# Shaping a minibinder for a phage gp6-like connector protein

Our target is the phage gp6-like head-tail connector protein from Bacillaceae.

Target sequence: MLTLQSFPELKDSLRIDGSEDDDVLILLLDAAKASLKVAGVPEDKITSDYLPLYKQAIILYLEMDYEYDEKKIPRLERAFNRILLQLKAGVSYE

Starting minibinder: GMEELVSMSEEELQRYLVAQGFSAEAARQRVDIAASFVRRRGLSPEAGAFYLADFVWQLARPLREDRARRQ

This is the structural model for those sequences.
């Protein structure tokens, strides 16, 4: 189960230093996991082989929230959707 | 979408989260945490309102998506 503590790549990708905003990040991480679950990718079905893709999907999901440059959002969204399709295939949702 | 939330007070944002499916306590906690985050950043009033609304919108997104699937 990913926690903020076990997922340091998230802060690095979002350019967040320190722990002052951990309370916010915990809520955002929870929301990203919930959105993936609604899309058919629940965390409890992620095997170790797919964990890096799952982490990447969460990073992209949250990067879209933090991105100020609207011109970059379509690229982030396409990357997220490509990863999401790979994850859905990997969890064998039938 | 999110633009509708930009004009909302913290109390209105809590009611929005309750309408999406959060308990009153969870809604209050989430808005309080988001507001504290925005205040810590020292943003202009306009930017602060935008980030607060965006944060609340993203917290509720899974619930909106789930409801849309169920109809």
């Amino acid at each position: 189960m990913l926690t903020l503590q076990s997922f340091p790549e998230l802060k690095d990708s979002l350019r967040i230093d320190g722990s002052e905003d951990d309370d916010v990040l915990i809520l955002l991480l929870d929301a990203a996991k919930a959105s993936l679950k609604v899309a058919g990718v629940p965390e409890d079905k992620i095997t170790s082989d797919y964990l890096p893709l799952y982490k990447q999907a969460i990073i992209l999901y949250l990067e879209m929230d933090y991105e100020y440059d609207e011109k970059k959002i379509p690229r982030l969204e396409r990357a997220f959707n490509r990863i999401l399709l790979q994850l859905k295939a990997g969890v064998s949702y039938e | 979408g999110m633009e509708e939330l930009v004009s909302m007070s913290e109390e209105e944002l809590q009611r929005y989260l309750v309408a999406q499916g959060f308990s009153a306590e969870a809604a209050r906690q989430r808005v309080d945490i988001a507001a504290s985050f925005v205040r810590r950043r020292g943003l202009s009033p306009e930017a602060g309102a935008f980030y607060l609304a965006d944060f609340v919108w993203q917290l509720a997104r899974p619930l909106r998506e789930d409801r849309a699937r169920r109809q």

Every structure and every effect on binding here is computed with a model, not measured.

## Helix 4 and its neighbor, helix 3

We begin with D54S, in the binder's helix 4, and from what the model says, it likely diminishes binding. D54 has no stable partner on the target, and the serine variant cannot be placed with confidence, so the contacts offer no explanation. The starting sequence remains our working design.

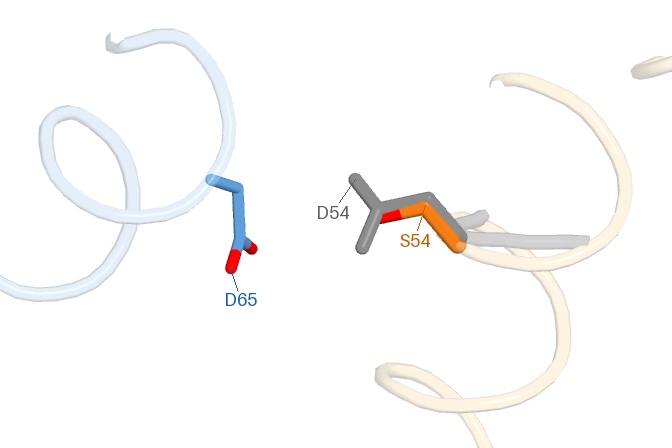
D54S laid onto the earlier pose, with the old side chain in gray, the new one in orange and target D65 in blue. Only one of the repeated predictions is pictured each time, with dashes for its possible hydrogen bonds; the discussion ignores those that don't recur across predictions.

For round two, consider Y51F, also in helix 4, which tends to improve predicted binding. The tyrosine hydrogen-bonds to target Y68 and rests against it, while phenylalanine, lacking the hydroxyl, only grazes target V24. Losing contacts hardly explains a gain, but F51 goes into the working design.

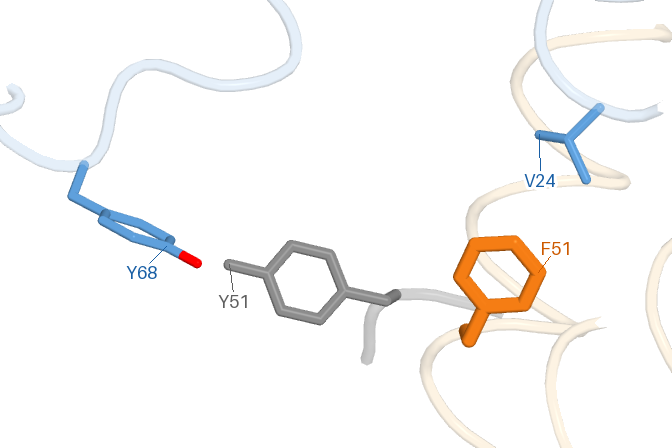
Y51F, with target V24 and Y68.

Round three enters two mutations, R41K in helix 3 and D66A in helix 4, and the computed effect is strongly favorable. R41 forms salt bridges with target E20 and D21; lysine keeps the one to D21. Alanine lies against target V38 as the aspartate did, perhaps more comfortably without a charge. Elsewhere, binder F37 picks up target Y66 and Y68, and binder F50 reaches target E70. We cannot credit either mutation alone, and we carry both forward.

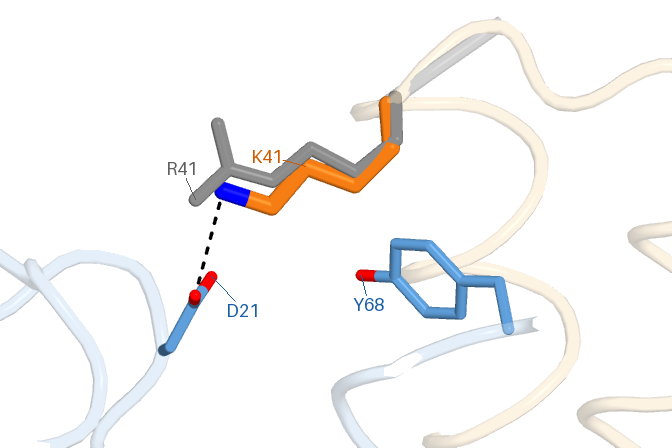
R41K, with the old binder laid onto the new pose beside target D21 and Y68.

## The aromatic side chains of helix 4

In round four I flag F55L, predicted to be far looser than the working design. The phenylalanine spans a hydrophobic patch of target V24, L27 and L28. Leucine reaches only L27, and the binder shifts its pose. Being nonpolar is apparently not enough, and the patch seems to need the breadth of a ring. We keep F55.

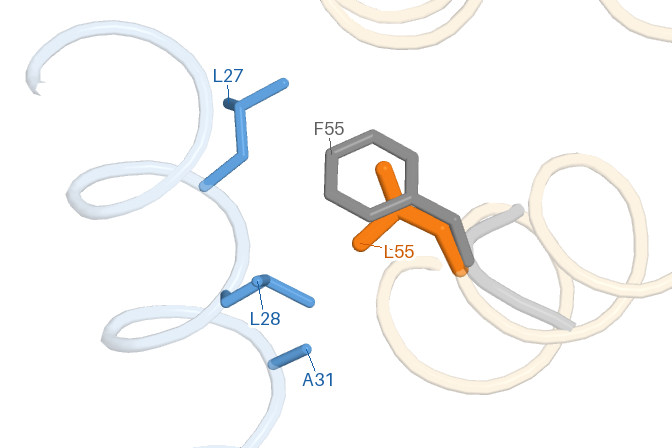
F55L, with the old binder laid onto the new pose beside target L27, L28 and A31.

Think of round five's reversal, F51Y, as a large downgrade to modelled binding. In the current working design, F51 sits against target D65 and Y68, whereas tyrosine merely brushes target D65 and Y66. The salt bridge from binder K41 to target D21 goes too. A hydroxyl is costly to take out of water, which may be why this spot favors the plain ring. F51 stays.

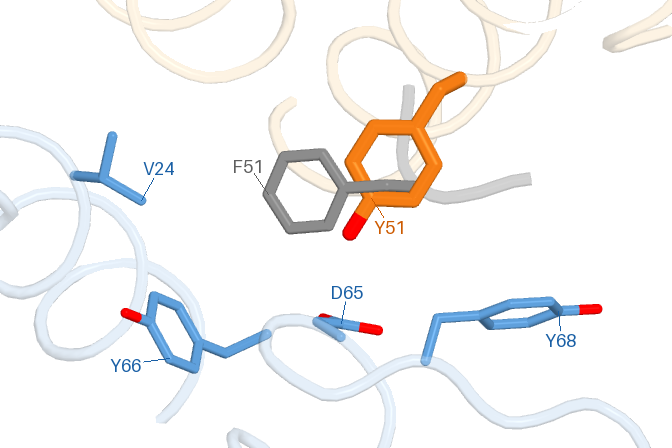
F51Y, with target V24, D65, Y66 and Y68.

After F50R, in round six, the binder is expected to show a large loss in affinity. F50 nestles against target Y68, E70 and I73, while arginine finds no lasting contact despite the nearby glutamate. A flexible, charged chain is probably a poor substitute for a flat packing surface, so we retain F50.

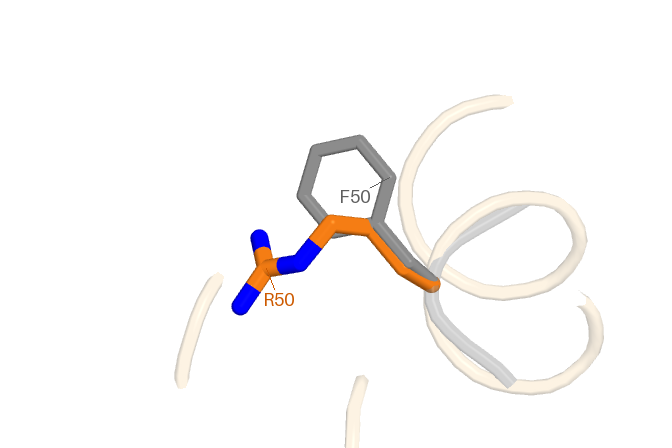
F50R, with the old binder laid onto the new pose and no target residue near enough to draw.

## The middle of helix 4

Round seven pairs F51Y with Q58N, and the model says this likely diminishes binding sharply. Y51 holds neither of the ring's contacts with target D65 and Y68. Q58 makes two hydrogen bonds with target Y61, involving backbone on each side, and leans on both Y61 and D65 of the target. Asparagine keeps only the D65 contact. This round alone cannot divide the blame, and neither mutation is kept.

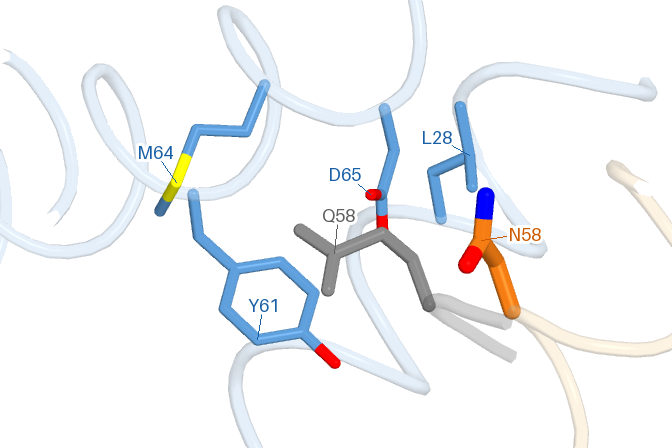
Q58N in the double mutant, with target L28, Y61, M64 and D65.

Now consider Q58N alone, which in round eight worsens predicted binding greatly. Again the asparagine touches target D65 and lets go of target Y61. It offers the same amide as glutamine on a chain one carbon shorter, so I infer that reach matters here. The working design keeps Q58.

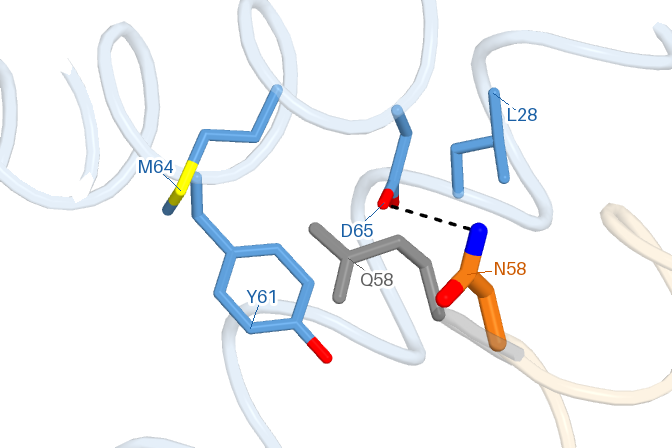
Q58N alone, with target L28, Y61, M64 and D65.

Round nine's entry is P62A, and its computed effect is strongly unfavorable. The proline fits against target A34 and S35. Alanine is usually kinder to a helix, yet the model finds no reliable placement for this variant. Proline may supply a snug shape or a useful bend, though we have no trustworthy new contacts to check that against. P62 remains.

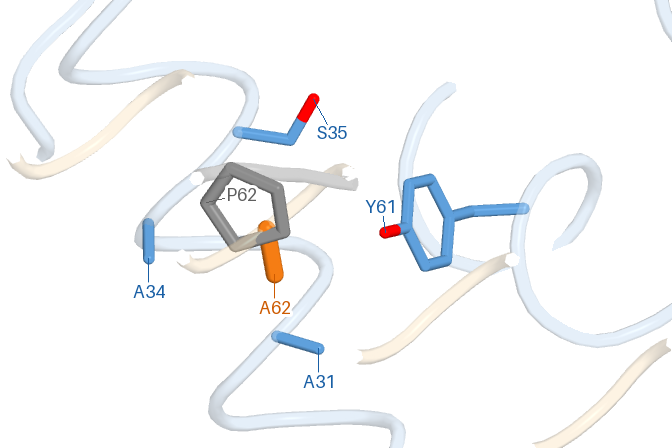
P62A laid onto the earlier pose, with target A31, A34, S35 and Y61.

For round ten I flag R61K, probably looser than the working design by the model's reckoning. Arginine lies along target Y61 and F80 and forms a salt bridge with target E77. Lysine keeps Y61 but loses F80 and pairs with target D65 instead. The charge is unchanged, which suggests that arginine's length and flat tip are what count. We stay with R61.

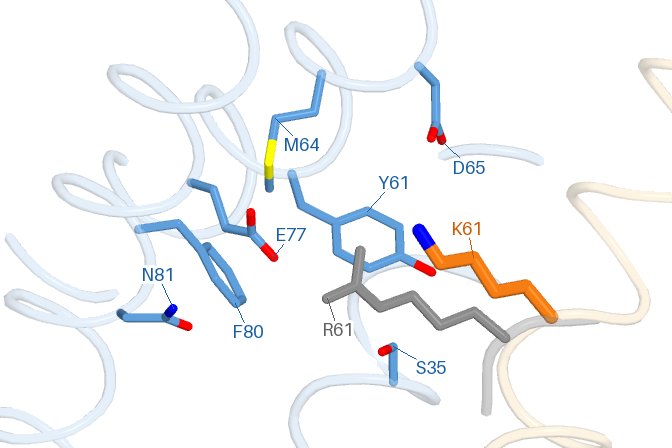
R61K, with surrounding target residues including Y61, D65, E77 and F80.

## Along the length of helix 4

Think of round eleven, F50R together with F51Y, as a major downgrade in predicted binding. This time R50 does form a salt bridge with target E70, and Y51 touches target Y68 while hydrogen-bonding to the backbone of target Y66. But the packing of F50 is gone, as is the bridge from binder K41 to target D21. The new polar contacts apparently cannot repay those losses, and both phenylalanines stay.

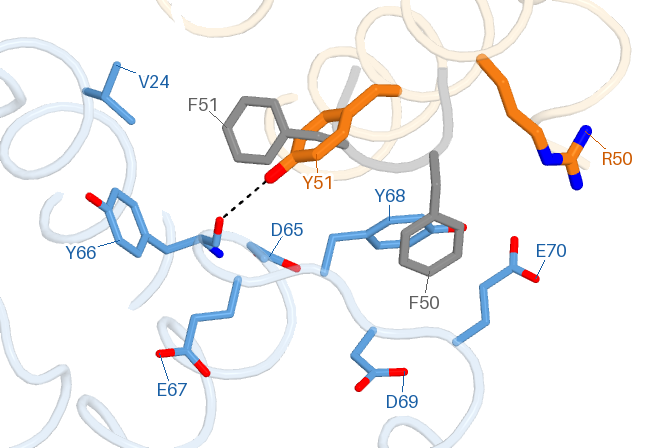
F50R and F51Y, with target residues including D65, Y66, Y68 and E70.

After E65N, in round twelve, the model expects a steep loss in affinity. The binder's glutamate hydrogen-bonds to target S35, while the shorter, neutral asparagine only skims target V38. Binder F37 also loses target Y66 and Y68. Length, charge or both could matter, and we keep E65.

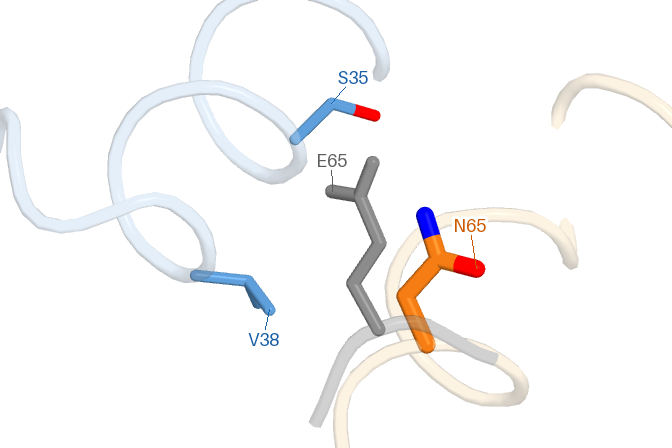
E65N, with target S35 and V38.

Round thirteen combines F55L and Q58N, and going by the model, they likely weaken binding a great deal. The pose shifts. Leucine holds target L27 and L28 but not V24, and asparagine manages a hydrogen bond to target Y61 without glutamine's packing. Binder F51 now meets target V24 and L28, seemingly without making up the difference. Each mutation fares badly alone, and we drop the pair too.

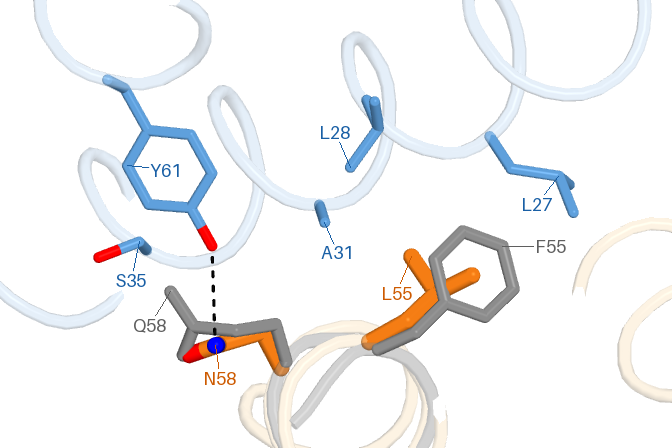
F55L and Q58N, with the old binder laid onto the new pose near target L27, L28 and Y61.

In round fourteen, consider R69L, near the binder's C-terminus, which is predicted to make binding much worse. Arginine touches target V38 and A39 and hydrogen-bonds to the V38 backbone, although it sits near the like charge of target K88. Leucine removes that possible repulsion but retains only the packing against V38. The hydrogen bond and extra reach seem worth more, so R69 stays.

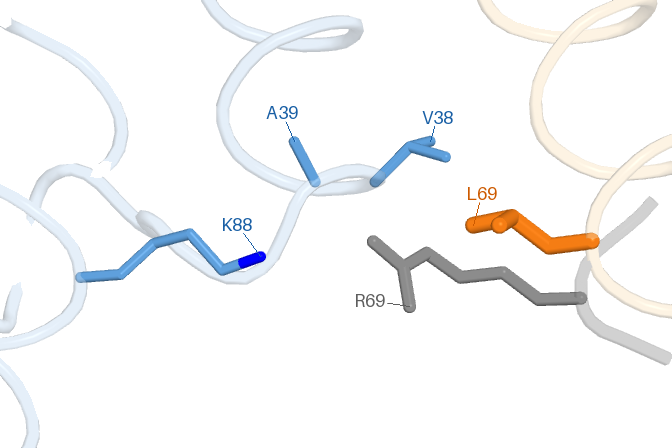
R69L, with target V38, A39 and K88.

## Around the target's D65 and L28

The entry for round fifteen is F55Y, with a heavily unfavorable effect on modelled binding. F55 covers target V24, L27 and L28, but the tyrosine variant yields no dependable pose to compare. My inference is that a polar hydroxyl is unwelcome on this greasy patch, much as leucine seems too small for it. We hold on to F55.

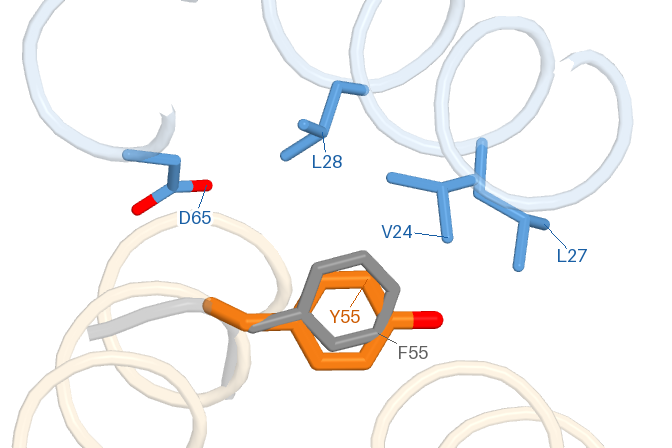
F55Y laid onto the earlier pose, with target V24, L27, L28 and D65.

In round sixteen I flag D54S again, now predicted to be tighter than the working design. Here D54 touches target D65 and hydrogen-bonds to its backbone, putting two negative charges close together. Serine still touches D65 and hydrogen-bonds to it, without the charge. Binder R40 also gains a salt bridge with target E20, and binder F50 reaches target D69.

Why does this differ from round one? There, D54 has no stable target contact, so there is presumably little repulsion to relieve. The intervening mutations appear to have changed its surroundings. S54 joins the working design.

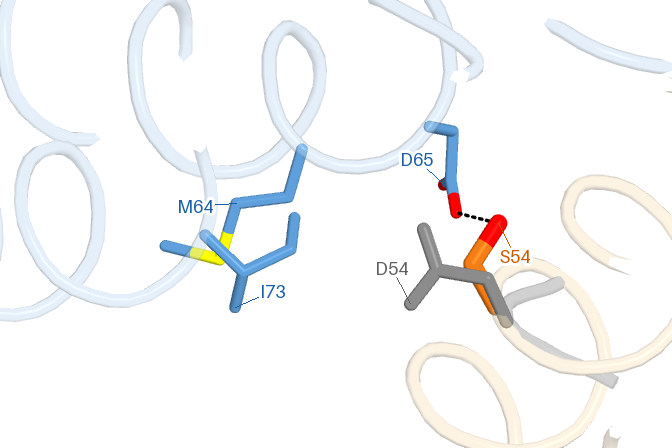
D54S, with target M64, D65 and I73.

Think of round seventeen, Q58N with L59I in helix 4, as a severe downgrade to computed binding. Asparagine gives up target Y61 and rests on target D65. L59 sits against target L27 and L28, whereas isoleucine, branching nearer the backbone, makes only glancing contact with them and with target A31. Since Q58N alone is costly in round eight, we cannot say how much L59I contributes. Neither is kept.

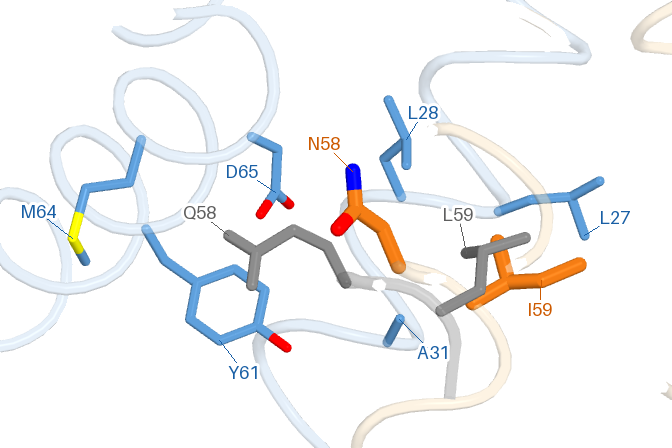
Q58N and L59I, with target L27, L28, A31, Y61, M64 and D65.

## The interface as a whole

The best design overall is the one from round sixteen, carrying R41K, Y51F, D54S and D66A. It is predicted to bind far better than the start, and its interface is modelled with confidence.

Final sequence: GMEELVSMSEEELQRYLVAQGFSAEAARQRVDIAASFVRRKGLSPEAGAFFLASFVWQLARPLREARARRQ

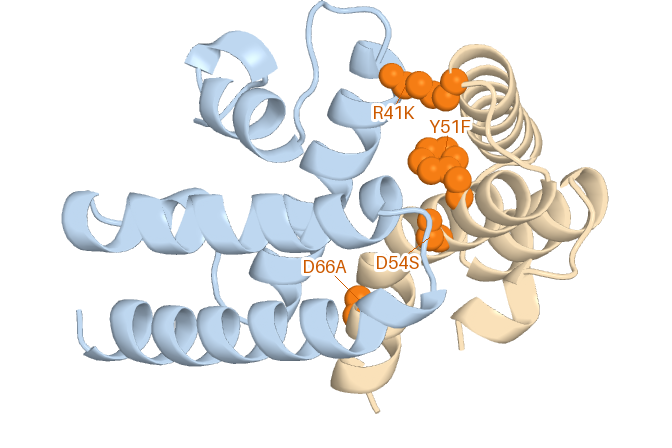
The final complex, with the target in pale blue, the binder in pale orange and the side chains changed from the start as orange spheres.

So what does this target want? The predictions favor hydrophobic cover for its V24, L27 and L28, supplied by binder F55 and L59, and phenylalanines at binder positions 50 and 51 around target Y68. In helix 3, I33 and F37 extend the packing, while R40 and K41 meet the target's acidic E20 and D21, though of those four positions only 41 is varied here.

Along helix 4, the predictions favor a small, neutral serine at 54 once it faces target D65, glutamine at 58 to reach target Y61, and arginine at 61 to reach target E77. Proline at 62 and glutamate at 65 engage the region around target S35, while alanine at 66 and arginine at 69 meet target V38.

They disfavor adding hydroxyls to the binder's rings at 51 and 55, replacing F50 with arginine or F55 with leucine, trading P62 for alanine, and shortening the polar side chains at 58, 61, 65 or 69. And they suggest avoiding a negative charge at binder position 54 when it lies against target D65.